# Changes to an antibody Fv against a TusA family protein

The target was a bacterial sulfurtransferase TusA family protein, and the binder was an antibody Fv with a heavy chain (HC) and a light chain (LC), each numbered sequentially from its first residue.

Target sequence: MSSKDQTDSVKTAPSPSVEAATLVPDVRLDAGLSGCGELTLLIFQAMKQLAPGQTLEVLAYDLAASVDIPAWCRQTRNSLLITDLATRPQRFVIQKQR

Starting binder, the first incumbent: VH: QVQLQESGPGLVKPSETLSLTCTVSGGSITSGSYIWGWIRQPPGKGLEWIGSIYGGLIEYYNPSLKSRVTISVDTSKNQFSLKMNSMTAADTAVYYCARAGVEQPGDDEPLILLGFDYWGQGTLVTVSS VL: QSALTQPPSVSGAPGQRVAISCTGSSANIGDDSEFHWYQQLPRTAPKLLIYGNSKRASGVPDRFSGSQSGTSASLVITGLQPEDEADYFCQSSITSITNIVFGTGTKVTVL

Co-folded model of the target and the binder:
């Protein structure tokens, strides 16, 4: 590990994917193939057990998650800190606001 | 009656990953009436909650351990598992799996914990070279 | 830890009364927090004694009782018996079913 300096590396720019990979959430929901209706119910159930400031990671294979989760966050006024659509499953991190 | 049994190695080298499995009989780990948790106890010391799983899908973690802990589920075997990375001598402990009942007082209210009523017998994990 | 503090030890003669305090942090223990109590005999897993502050688990004698006041709880053993010599832990959750915290533990000695 200490000898992993890459002499040929292109200089790195900040990237949402790198930051998303390093965030450690308080709660993790592996939603699997759950569809949009089931997905938002699972997110609601997980979120109501949290105190303000705590974070929930959602892992979803359903491609509609990229639309449904941001919409849910806007409707409920919770913060969507991370949207990582480059991974499979897709990864979302939500922060409880109230 | 519900029974829980821990399985996994008793010796782990420093910096390596602990992997434990809890096998549950007499009840479903996906039931919405219970959480299923991992709790540890260093020799001669107190109990520390590591994390829990609810409904087979939602994983809750101790904030002080969350960066190196993963809990997972195999519903076909009715098992839940613990992985803990970067083990040190301070992680030497008896590891228990346990079940706690939960109640839902209302649709919009958080769940209420009813205490851990069933425990495995525990497995000693020693971290040593 | 934010943490439930218990006395390290208490003692009593057979037939006497002992009480074990469990003191929570005023910063985090809300009005909805409930306390649970466990007995741990040597080299065994903990056994649930009291849940929901004051309810006895199945098979627990009525000489064990629990109570809660604010962010603190108490376990009382009356008619102390030699078999009550054990470690006792309180437990609560700071947020619903997560942030589960245990007390520091109390050794009960029967004289």
């Amino acid at each position: 590990m200490s000898s992993k300096d890459q002499t040929d590396s292109v200089k790195t720019a900040p990237s949402p994917s790198v930051e998303a990979a390093t965030l450690v959430p308080d709660v993790r929901l592996d939603a699997g193939l759950s569809g949009c209706g089931e997905l938002t119910l699972l997110i609601f159930q997980a979120m109501k057990q949290l105190a303000p400031g705590q974070t929930l990671e959602v892992l979803a294979y359903d491609l509609a998650a990229s639309v449904d989760i941001p919409a849910w966050c806007r409707q409920t006024r919770n913060s969507l800190l991370i949207t990582d659509l480059a991974t499979r499953p897709q990864r979302f991190v939500i922060q409880k606001q109230r | 009656q519900v029974q829980l049994q821990e399985s996994g190695p008793g010796l782990v080298k420093p910096s390596e990953t602990l992997s434990l499995t809890c096998t549950v009989s007499g009840g479903s780990i996906t039931s919405g009436s219970y959480i299923w948790g991992w709790i540890r106890q260093p020799p001669g010391k107190g109990l520390e909650w590591i994390g829990s799983i609810y409904g087979g899908l939602i994983e809750y973690y101790n904030p002080s351990l969350k960066s190196r802990v993963t809990i997972s589920v195999d519903t076909s075997k009715n098992q839940f598992s613990l992985k803990m990375n970067s083990m040190t001598a301070a992680d030497t402990a008896v590891y228990y799996c346990a079940r706690a009942g939960v109640e839902q007082p209302g649709d919009d209210e958080p769940l209420i914990l009813l205490g851990f009523d069933y425990w495995g017998q525990g497995t000693l994990v020693t971290v040593s070279s | 830890q934010s943490a439930l503090t218990q006395p390290p030890s208490v003692s009593g003669a057979p037939g006497q009364r002992v009480a074990i305090s469990c003191t929570g942090s005023s910063a985090n223990i809300g009005d909805d927090s409930e306390f649970h109590w466990y007995q741990q005999l040597p080299r065994t897993a903990p056994k649930l004694l009291i849940y929901g502050n004051s309810k006895r688990a199945s098979g627990v004698p009525d000489r064990f009782s629990g109570s809660q006041s604010g962010t603190s709880a108490s376990l009382v053993i009356t008619g102390l018996q030699p078999e009550d010599e054990a470690d006792y832990f309180c437990q609560s959750s700071i947020t619903s079913i997560t942030n589960i915290v245990f007390g520091t533990g109390t050794k009960v000695t029967v004289l």

Every structure and binding effect described here was computed; nothing was measured.

1. The first round combined HC L57Y, in CDR-H2, with LC T98D, in CDR-L3. The pair was predicted to weaken binding greatly, and the starting design remained the incumbent. HC Leu57 had paired with target Asp30 through backbone hydrogen bonds and rested its side chain on target Leu42, while LC Thr98 only grazed target Gln49. With both changes the model settled on no reliable docked arrangement, so the new contacts could not be read, nor the blame divided between the two.

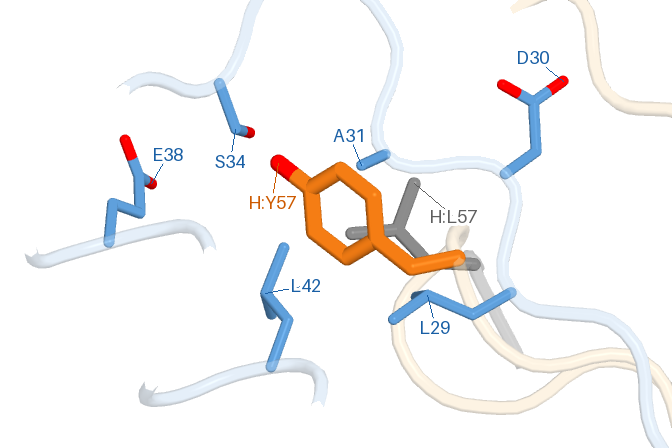
HC L57Y with target Leu29, Asp30, Ala31, Ser34, Glu38 and Leu42; the old side chain is gray, the new one orange and the target's residues blue. The close-ups each come from a single predicted structure, whose polar contacts are dashed; the text counts only contacts that most of the models share.

2. HC L57V was then tried alone at the same CDR-H2 position. The calculation saw essentially no difference, and the incumbent was kept. Val57 preserved the backbone pairing with target Asp30 and still packed on target Leu42, now touching target Leu29 as well. LC Thr98 also settled against target Gln49. The likely reason for the even result is that valine, though smaller, is nonpolar like leucine and suits the same greasy neighbors.

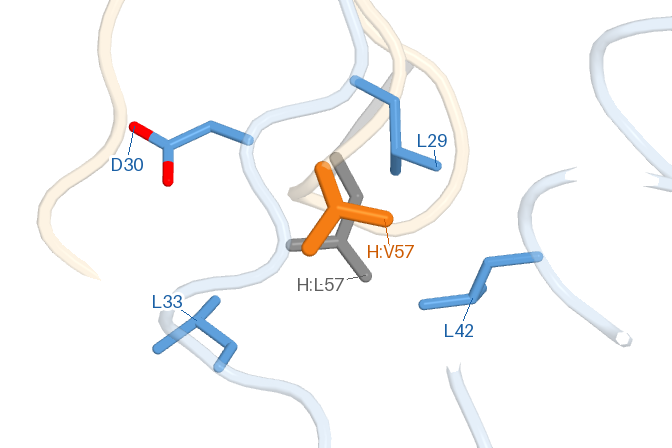
HC L57V beside target Leu29, Asp30, Leu33 and Leu42.

3. The next change was HC E109Q, in CDR-H3. It came out level with the incumbent, which stayed in place. Glu109 had made only slight contact with target Lys48, whereas Gln109 formed a hydrogen bond to that lysine through its own backbone. Elsewhere, HC Lys66 gained packing on target Asp26, and LC Thr95 and Ile97 gained packing on target Gln49. Removing a negative charge near Lys48 may have offset these gains.

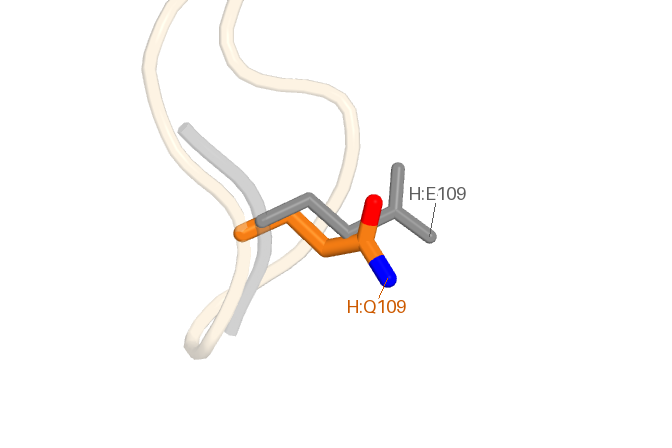
HC E109Q, with no target residue close enough to be drawn.

4. This round joined two heavy-chain changes, I58L in CDR-H2 + L111Y in CDR-H3. Together they made a poorer predicted binder, and the incumbent held. Leu58 kept Ile58's packing on target Ala46 and added target Leu29. Tyr111 kept Leu111's backbone hydrogen bond to, and packing on, target Gln49, and added a hydrogen bond to target Gln45. However, HC Tyr54 lost its packing on Gln45 and HC Tyr60 its packing on Gln49. Those losses may have outweighed the local gains, but the two changes were not separated.

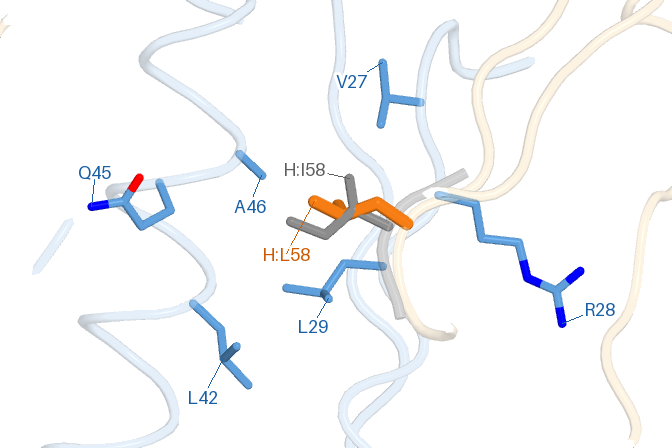
HC I58L with target Val27, Arg28, Leu29, Leu42, Gln45 and Ala46.

5. HC Y54L, in CDR-H2, was paired with LC T95R, in CDR-L3. The combination was expected to hurt binding, so it was not carried forward. Tyr54 had packed on target Gln45; Leu54 held no lasting contact with the target. Arg95 kept Thr95's packing on target Ala51 but lost target Leu50. Hydrogen bonds to target Gln49 from the HC Leu111 backbone and from LC Ser96 disappeared, as did HC Tyr60's packing there. The weaker contact with Gln49 plausibly contributed, whichever change caused it.

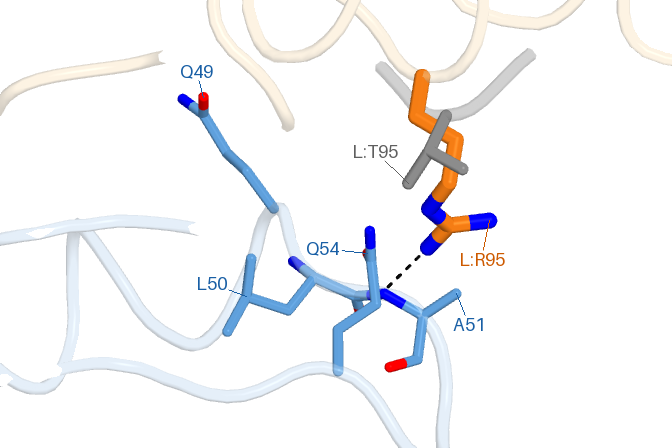
LC T95R with target Gln49, Leu50, Ala51 and Gln54.

6. Here HC I58H, in CDR-H2, came with LC T95S, in CDR-L3. The calculation strongly disfavored the pair, leaving the incumbent unchanged. Ile58 had packed on target Ala46, and Thr95 on target Leu50 and Ala51. No trustworthy placement emerged for the variant, so its contacts cannot explain the result. Histidine is more polar than isoleucine, which may suit the nonpolar surface at Ala46 less well, but the serine could also have played a part.

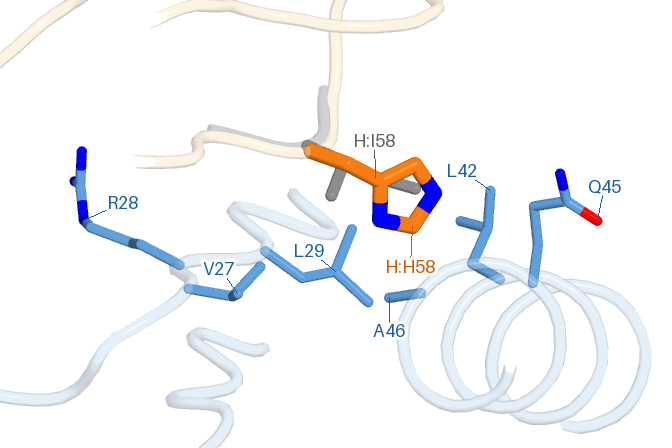
HC I58H, laid onto the earlier design's pose, with target Val27, Arg28, Leu29, Leu42, Gln45 and Ala46.

7. Two neighbors in CDR-L3 changed together, LC T95L + S96I. They were predicted to weaken binding, and the incumbent stayed. Leu95 held none of Thr95's packing on target Leu50 and Ala51. Ser96 had both hydrogen-bonded to and packed on target Gln49; Ile96 scarcely met it. HC Tyr54's packing on target Gln45 was lost too. Isoleucine cannot replace serine's side-chain hydrogen bond, a probable part of the cost, although leucine's share is unknown.

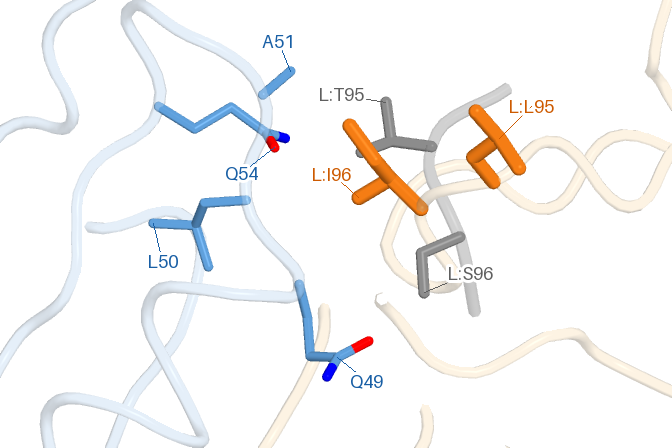
LC T95L + S96I, the old binder laid onto the new pose, with target Gln49, Leu50, Ala51 and Gln54.

8. This heavy-chain pair was I58D in CDR-H2 + D108Q in CDR-H3. It ranked as a much poorer predicted binder and was dropped. Ile58 had packed on target Ala46, while Asp108 had only brushed target Phe44 and Lys48. The modelled complex was too uncertain to show what replaced those contacts. A charged aspartate is a doubtful match for the nonpolar surface that Ile58 covered, though D108Q was not tested apart from it.

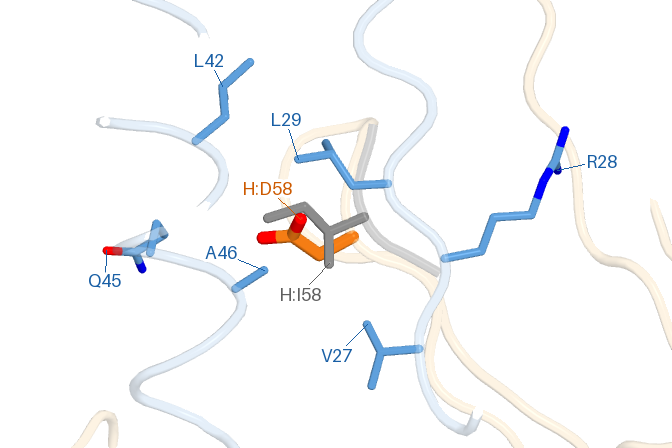
HC I58D, laid onto the earlier design's pose, with target Val27, Arg28, Leu29, Leu42, Gln45 and Ala46.

9. HC Y54L + L57E altered two positions in CDR-H2. Binding was expected to suffer badly, and the incumbent was retained. Tyr54 had covered target Gln45; Leu57 had paired with target Asp30 through the backbone and packed on target Leu42. Once again no dependable pose was found. Placing a negative glutamate near the like-charged Asp30 may have been unfavorable, but the result belongs to the pair.

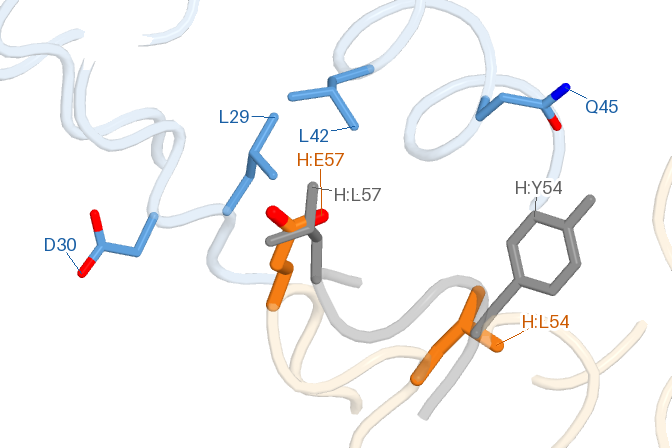
HC Y54L + L57E with target Leu29, Asp30, Leu42 and Gln45.

10. LC I94G + T95G put two glycines side by side in CDR-L3. Predicted binding was about the same, so the incumbent did not change. Ile94 had made no steady contact, and neither did Gly94. Gly95 gave up Thr95's packing on target Leu50 and Ala51. In partial exchange, LC Ser96 moved its hydrogen bond from the side chain of target Gln49 to its backbone, and LC Ile97 and Thr98 packed on Gln49. These new contacts may have made up for the lost threonine side chain.

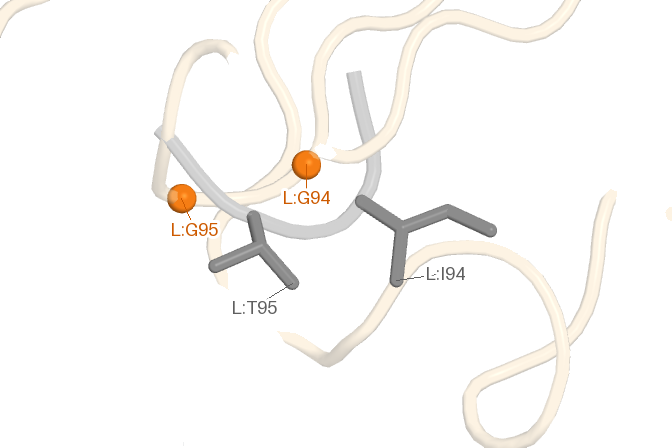
LC I94G + T95G, the old binder laid onto the new pose, with no target residue close enough to be drawn.

11. The next pair was HC L57R, in CDR-H2, + L111D, in CDR-H3. It was a better predicted binder and became the incumbent. Arg57 kept the backbone pairing with target Asp30 and, in place of packing on target Leu42, hydrogen-bonded to target Ser34 and the backbone of target Ala31. Asp111 kept Leu111's backbone hydrogen bond to, and packing on, target Gln49, then added a side-chain hydrogen bond there and a salt bridge with target Lys48. LC Ile97 also packed on Gln49. The new polar and charged contacts are the likely source of the gain, though its division between the two changes is unknown.

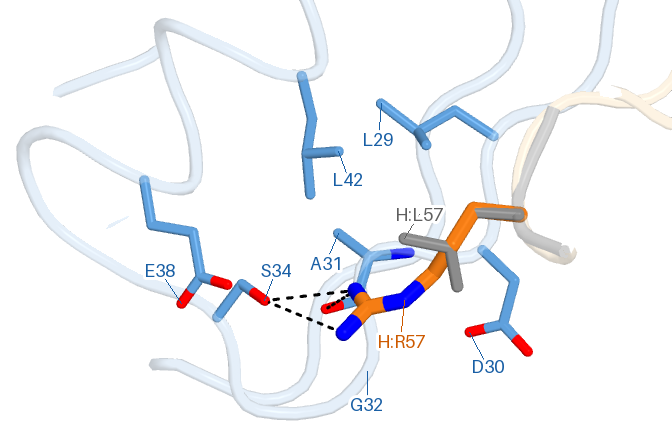
HC L57R with target Leu29, Asp30, Ala31, Gly32, Ser34, Glu38 and Leu42.

12. HC V102I was a single change in CDR-H3. The calculation favored it, and it joined the incumbent. Neither Val102 nor Ile102 made a steady contact with the target, so the interface does not explain the improvement. The larger nonpolar side chain might have acted indirectly, within the antibody, but that remains a guess.

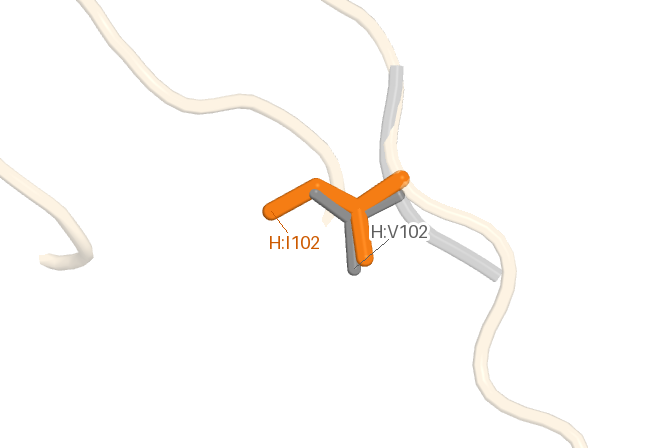
HC V102I, with no target residue close enough to be drawn.

13. HC R57L + D111L placed leucine at both positions, in CDR-H2 and CDR-H3. The result was a far poorer predicted binder, and the incumbent stood. Leu57 kept the backbone pairing with target Asp30 and packed on target Leu42, but lost Arg57's hydrogen bonds to target Ser34 and the Ala31 backbone. Leu111 still met target Gln49 through its backbone and by packing, without Asp111's side-chain hydrogen bond or its salt bridge to target Lys48. HC Glu109 gained a backbone hydrogen bond to Lys48. The lost polar contacts probably mattered, but this pair could not rank them.

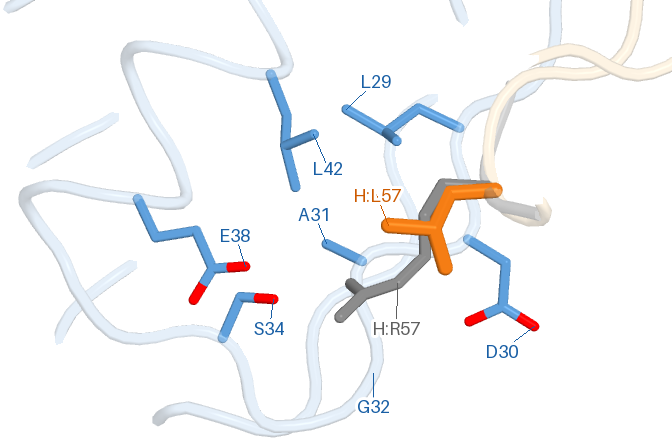
HC R57L with target Leu29, Asp30, Ala31, Gly32, Ser34, Glu38 and Leu42.

14. HC D111T, in CDR-H3, was joined by LC S96D, in CDR-L3. Predicted binding weakened, and the incumbent was kept. Thr111 retained a hydrogen bond to target Gln49 but not the salt bridge with target Lys48. Asp96 lost Ser96's contacts with Gln49. LC Thr95 also came away from target Leu50 and Ala51, and HC Tyr61 lost its backbone pairing with target Asp26; HC Asp107 gained packing on target Phe44. Threonine carries no charge to offer Lys48, a plausible part of the loss alongside the change at LC 96.

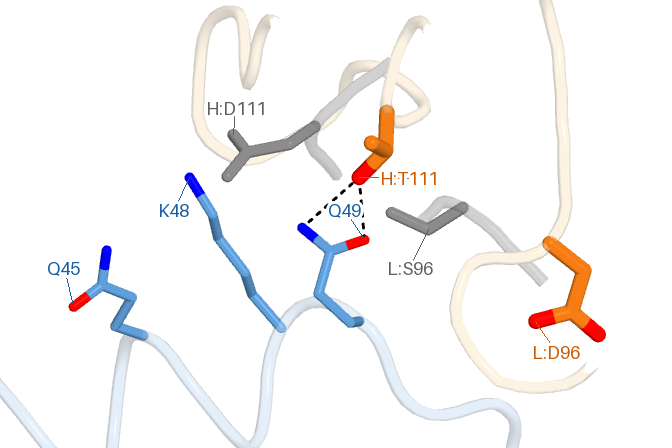
HC D111T + LC S96D with target Gln45, Lys48 and Gln49.

15. Two heavy-chain positions changed here, Y54T in CDR-H2 + D111L in CDR-H3. The pair was expected to hurt severely and was not adopted. In this incumbent Tyr54 had no steady target contact, and Thr54 had none either. Leu111 kept its backbone hydrogen bond to, and packing on, target Gln49, but lost the side-chain hydrogen bond and the salt bridge with target Lys48. LC Ile97 lost its packing on Gln49. The contacts point toward the missing negative charge at HC 111, without proving that Y54T was harmless.

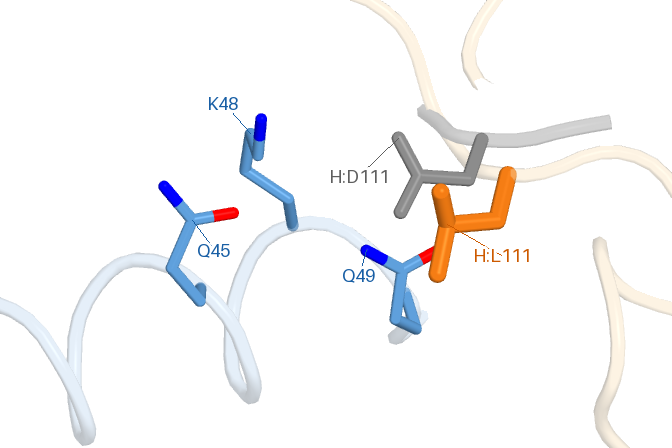
HC D111L with target Gln45, Lys48 and Gln49.

16. LC S93T + T95H changed two positions in CDR-L3. The pair was predicted to strengthen binding and became the incumbent. Residue 93 had no steady target contact before or after. His95 kept Thr95's packing on target Ala51, gave up target Leu50, and hydrogen-bonded to Ala51's backbone. HC Tyr54 and Asp111 both engaged target Gln45, and LC Ser96 moved its hydrogen bond to target Gln49's backbone, while HC Tyr61 lost its pairing with target Asp26. Histidine's polar ring plausibly helped at Ala51, though S93T was not tested alone.

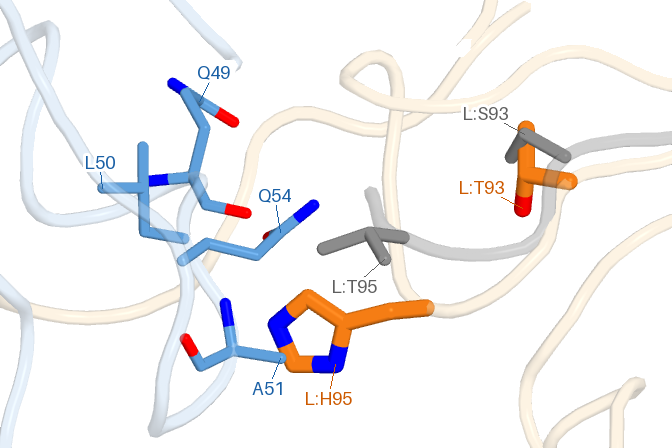
LC S93T + T95H with target Gln49, Leu50, Ala51 and Gln54.

17. HC Y54L, in CDR-H2, was tried with LC I97F, in CDR-L3. This made a poorer predicted binder, so the incumbent remained. Leu54 still packed on target Gln45, and Phe97 still packed on target Gln49. HC Asp111, however, lost its hydrogen bond to Gln45. LC Ser96 returned to the side chain of Gln49 from its backbone, and HC Glu109 gained a backbone hydrogen bond to target Lys48. The lost Asp111 contact may have contributed, but the contacts give no clear explanation.

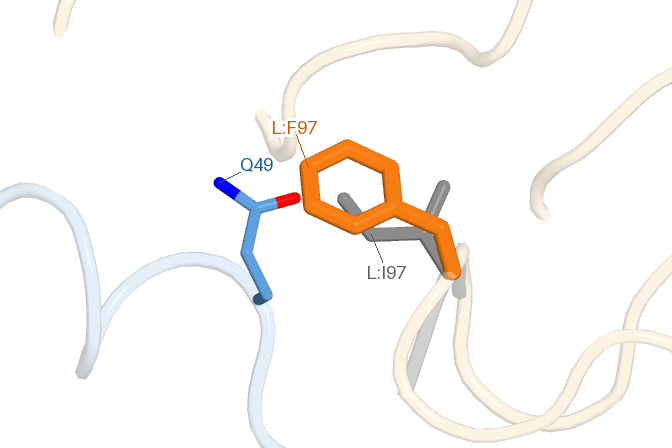
LC I97F with target Gln49.

18. The last round combined HC S33D, in CDR-H1, with HC Y60F, in CDR-H2. The calculation called it a near tie, and the incumbent was not replaced. Neither Ser33 nor Asp33 held a steady target contact. Phe60 kept Tyr60's packing on target Val27 but lost that on target Gln49. Phenylalanine retains the aromatic ring, which may be why the loss of tyrosine's hydroxyl cost so little.

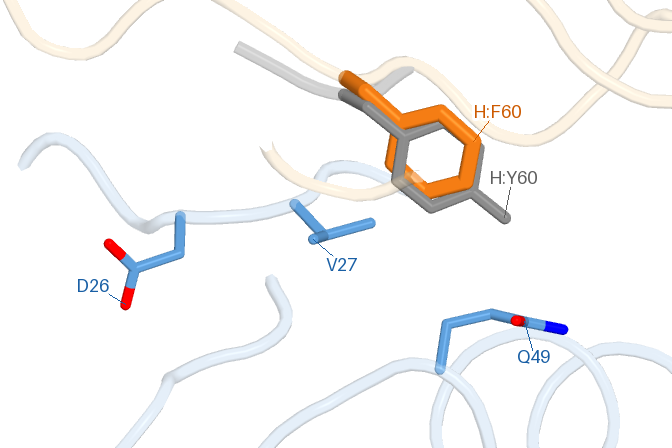
HC Y60F with target Asp26, Val27 and Gln49.

The final incumbent carried HC L57R, V102I and L111D with LC S93T and T95H, and was predicted to bind far better than the starting design.

Final binder: VH: QVQLQESGPGLVKPSETLSLTCTVSGGSITSGSYIWGWIRQPPGKGLEWIGSIYGGRIEYYNPSLKSRVTISVDTSKNQFSLKMNSMTAADTAVYYCARAGIEQPGDDEPDILLGFDYWGQGTLVTVSS VL: QSALTQPPSVSGAPGQRVAISCTGSSANIGDDSEFHWYQQLPRTAPKLLIYGNSKRASGVPDRFSGSQSGTSASLVITGLQPEDEADYFCQSTIHSITNIVFGTGTKVTVL

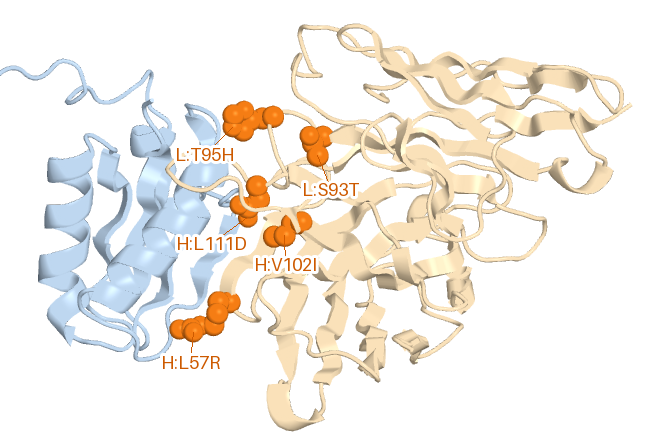
The whole final complex, with the target pale blue, the binder pale orange and the side chains that differ from the start shown as orange spheres.

What this target wants, according to the predictions, is a binder that pairs charge and polarity with its exposed helix and loops while keeping a few nonpolar contacts. At HC 111 they favor aspartate, which can reach target Lys48 and Gln49. Leucine, threonine and tyrosine all appeared there in disfavored pairs, although leucine also belonged to the starting design. At HC 57, arginine suits target Asp30, Ala31 and Ser34. Leucine and valine were interchangeable in the original setting, while the pairs containing tyrosine or glutamate fared very badly. The gain from arginine was never separated from that of Asp111.

HC 58 calls for a nonpolar side chain against target Ala46, with isoleucine the safest choice: the pairs with histidine or aspartate did much worse, and the one with leucine did worse. HC Tyr54 is best kept over target Gln45, since every pair that replaced it lost ground. At HC 60 an aromatic ring appears to be enough. HC Glu59 and Lys66, never varied, form salt bridges with target Arg28 and Asp26 and are sensible to preserve.

On the light chain, position 95 favors histidine at target Ala51, with the doubt that S93T came with it. Glycine was tolerated there earlier, whereas arginine, leucine and serine appeared only in losing pairs. LC 96 favors a small polar serine for target Gln49; isoleucine and aspartate both lost that contact. HC V102I is worth keeping as the one gain tested alone, even though its contacts leave it unexplained. Above all, the predictions advise against negative charge near target Asp30, polar or charged replacements at HC 58, and the loss of the negative charge facing target Lys48.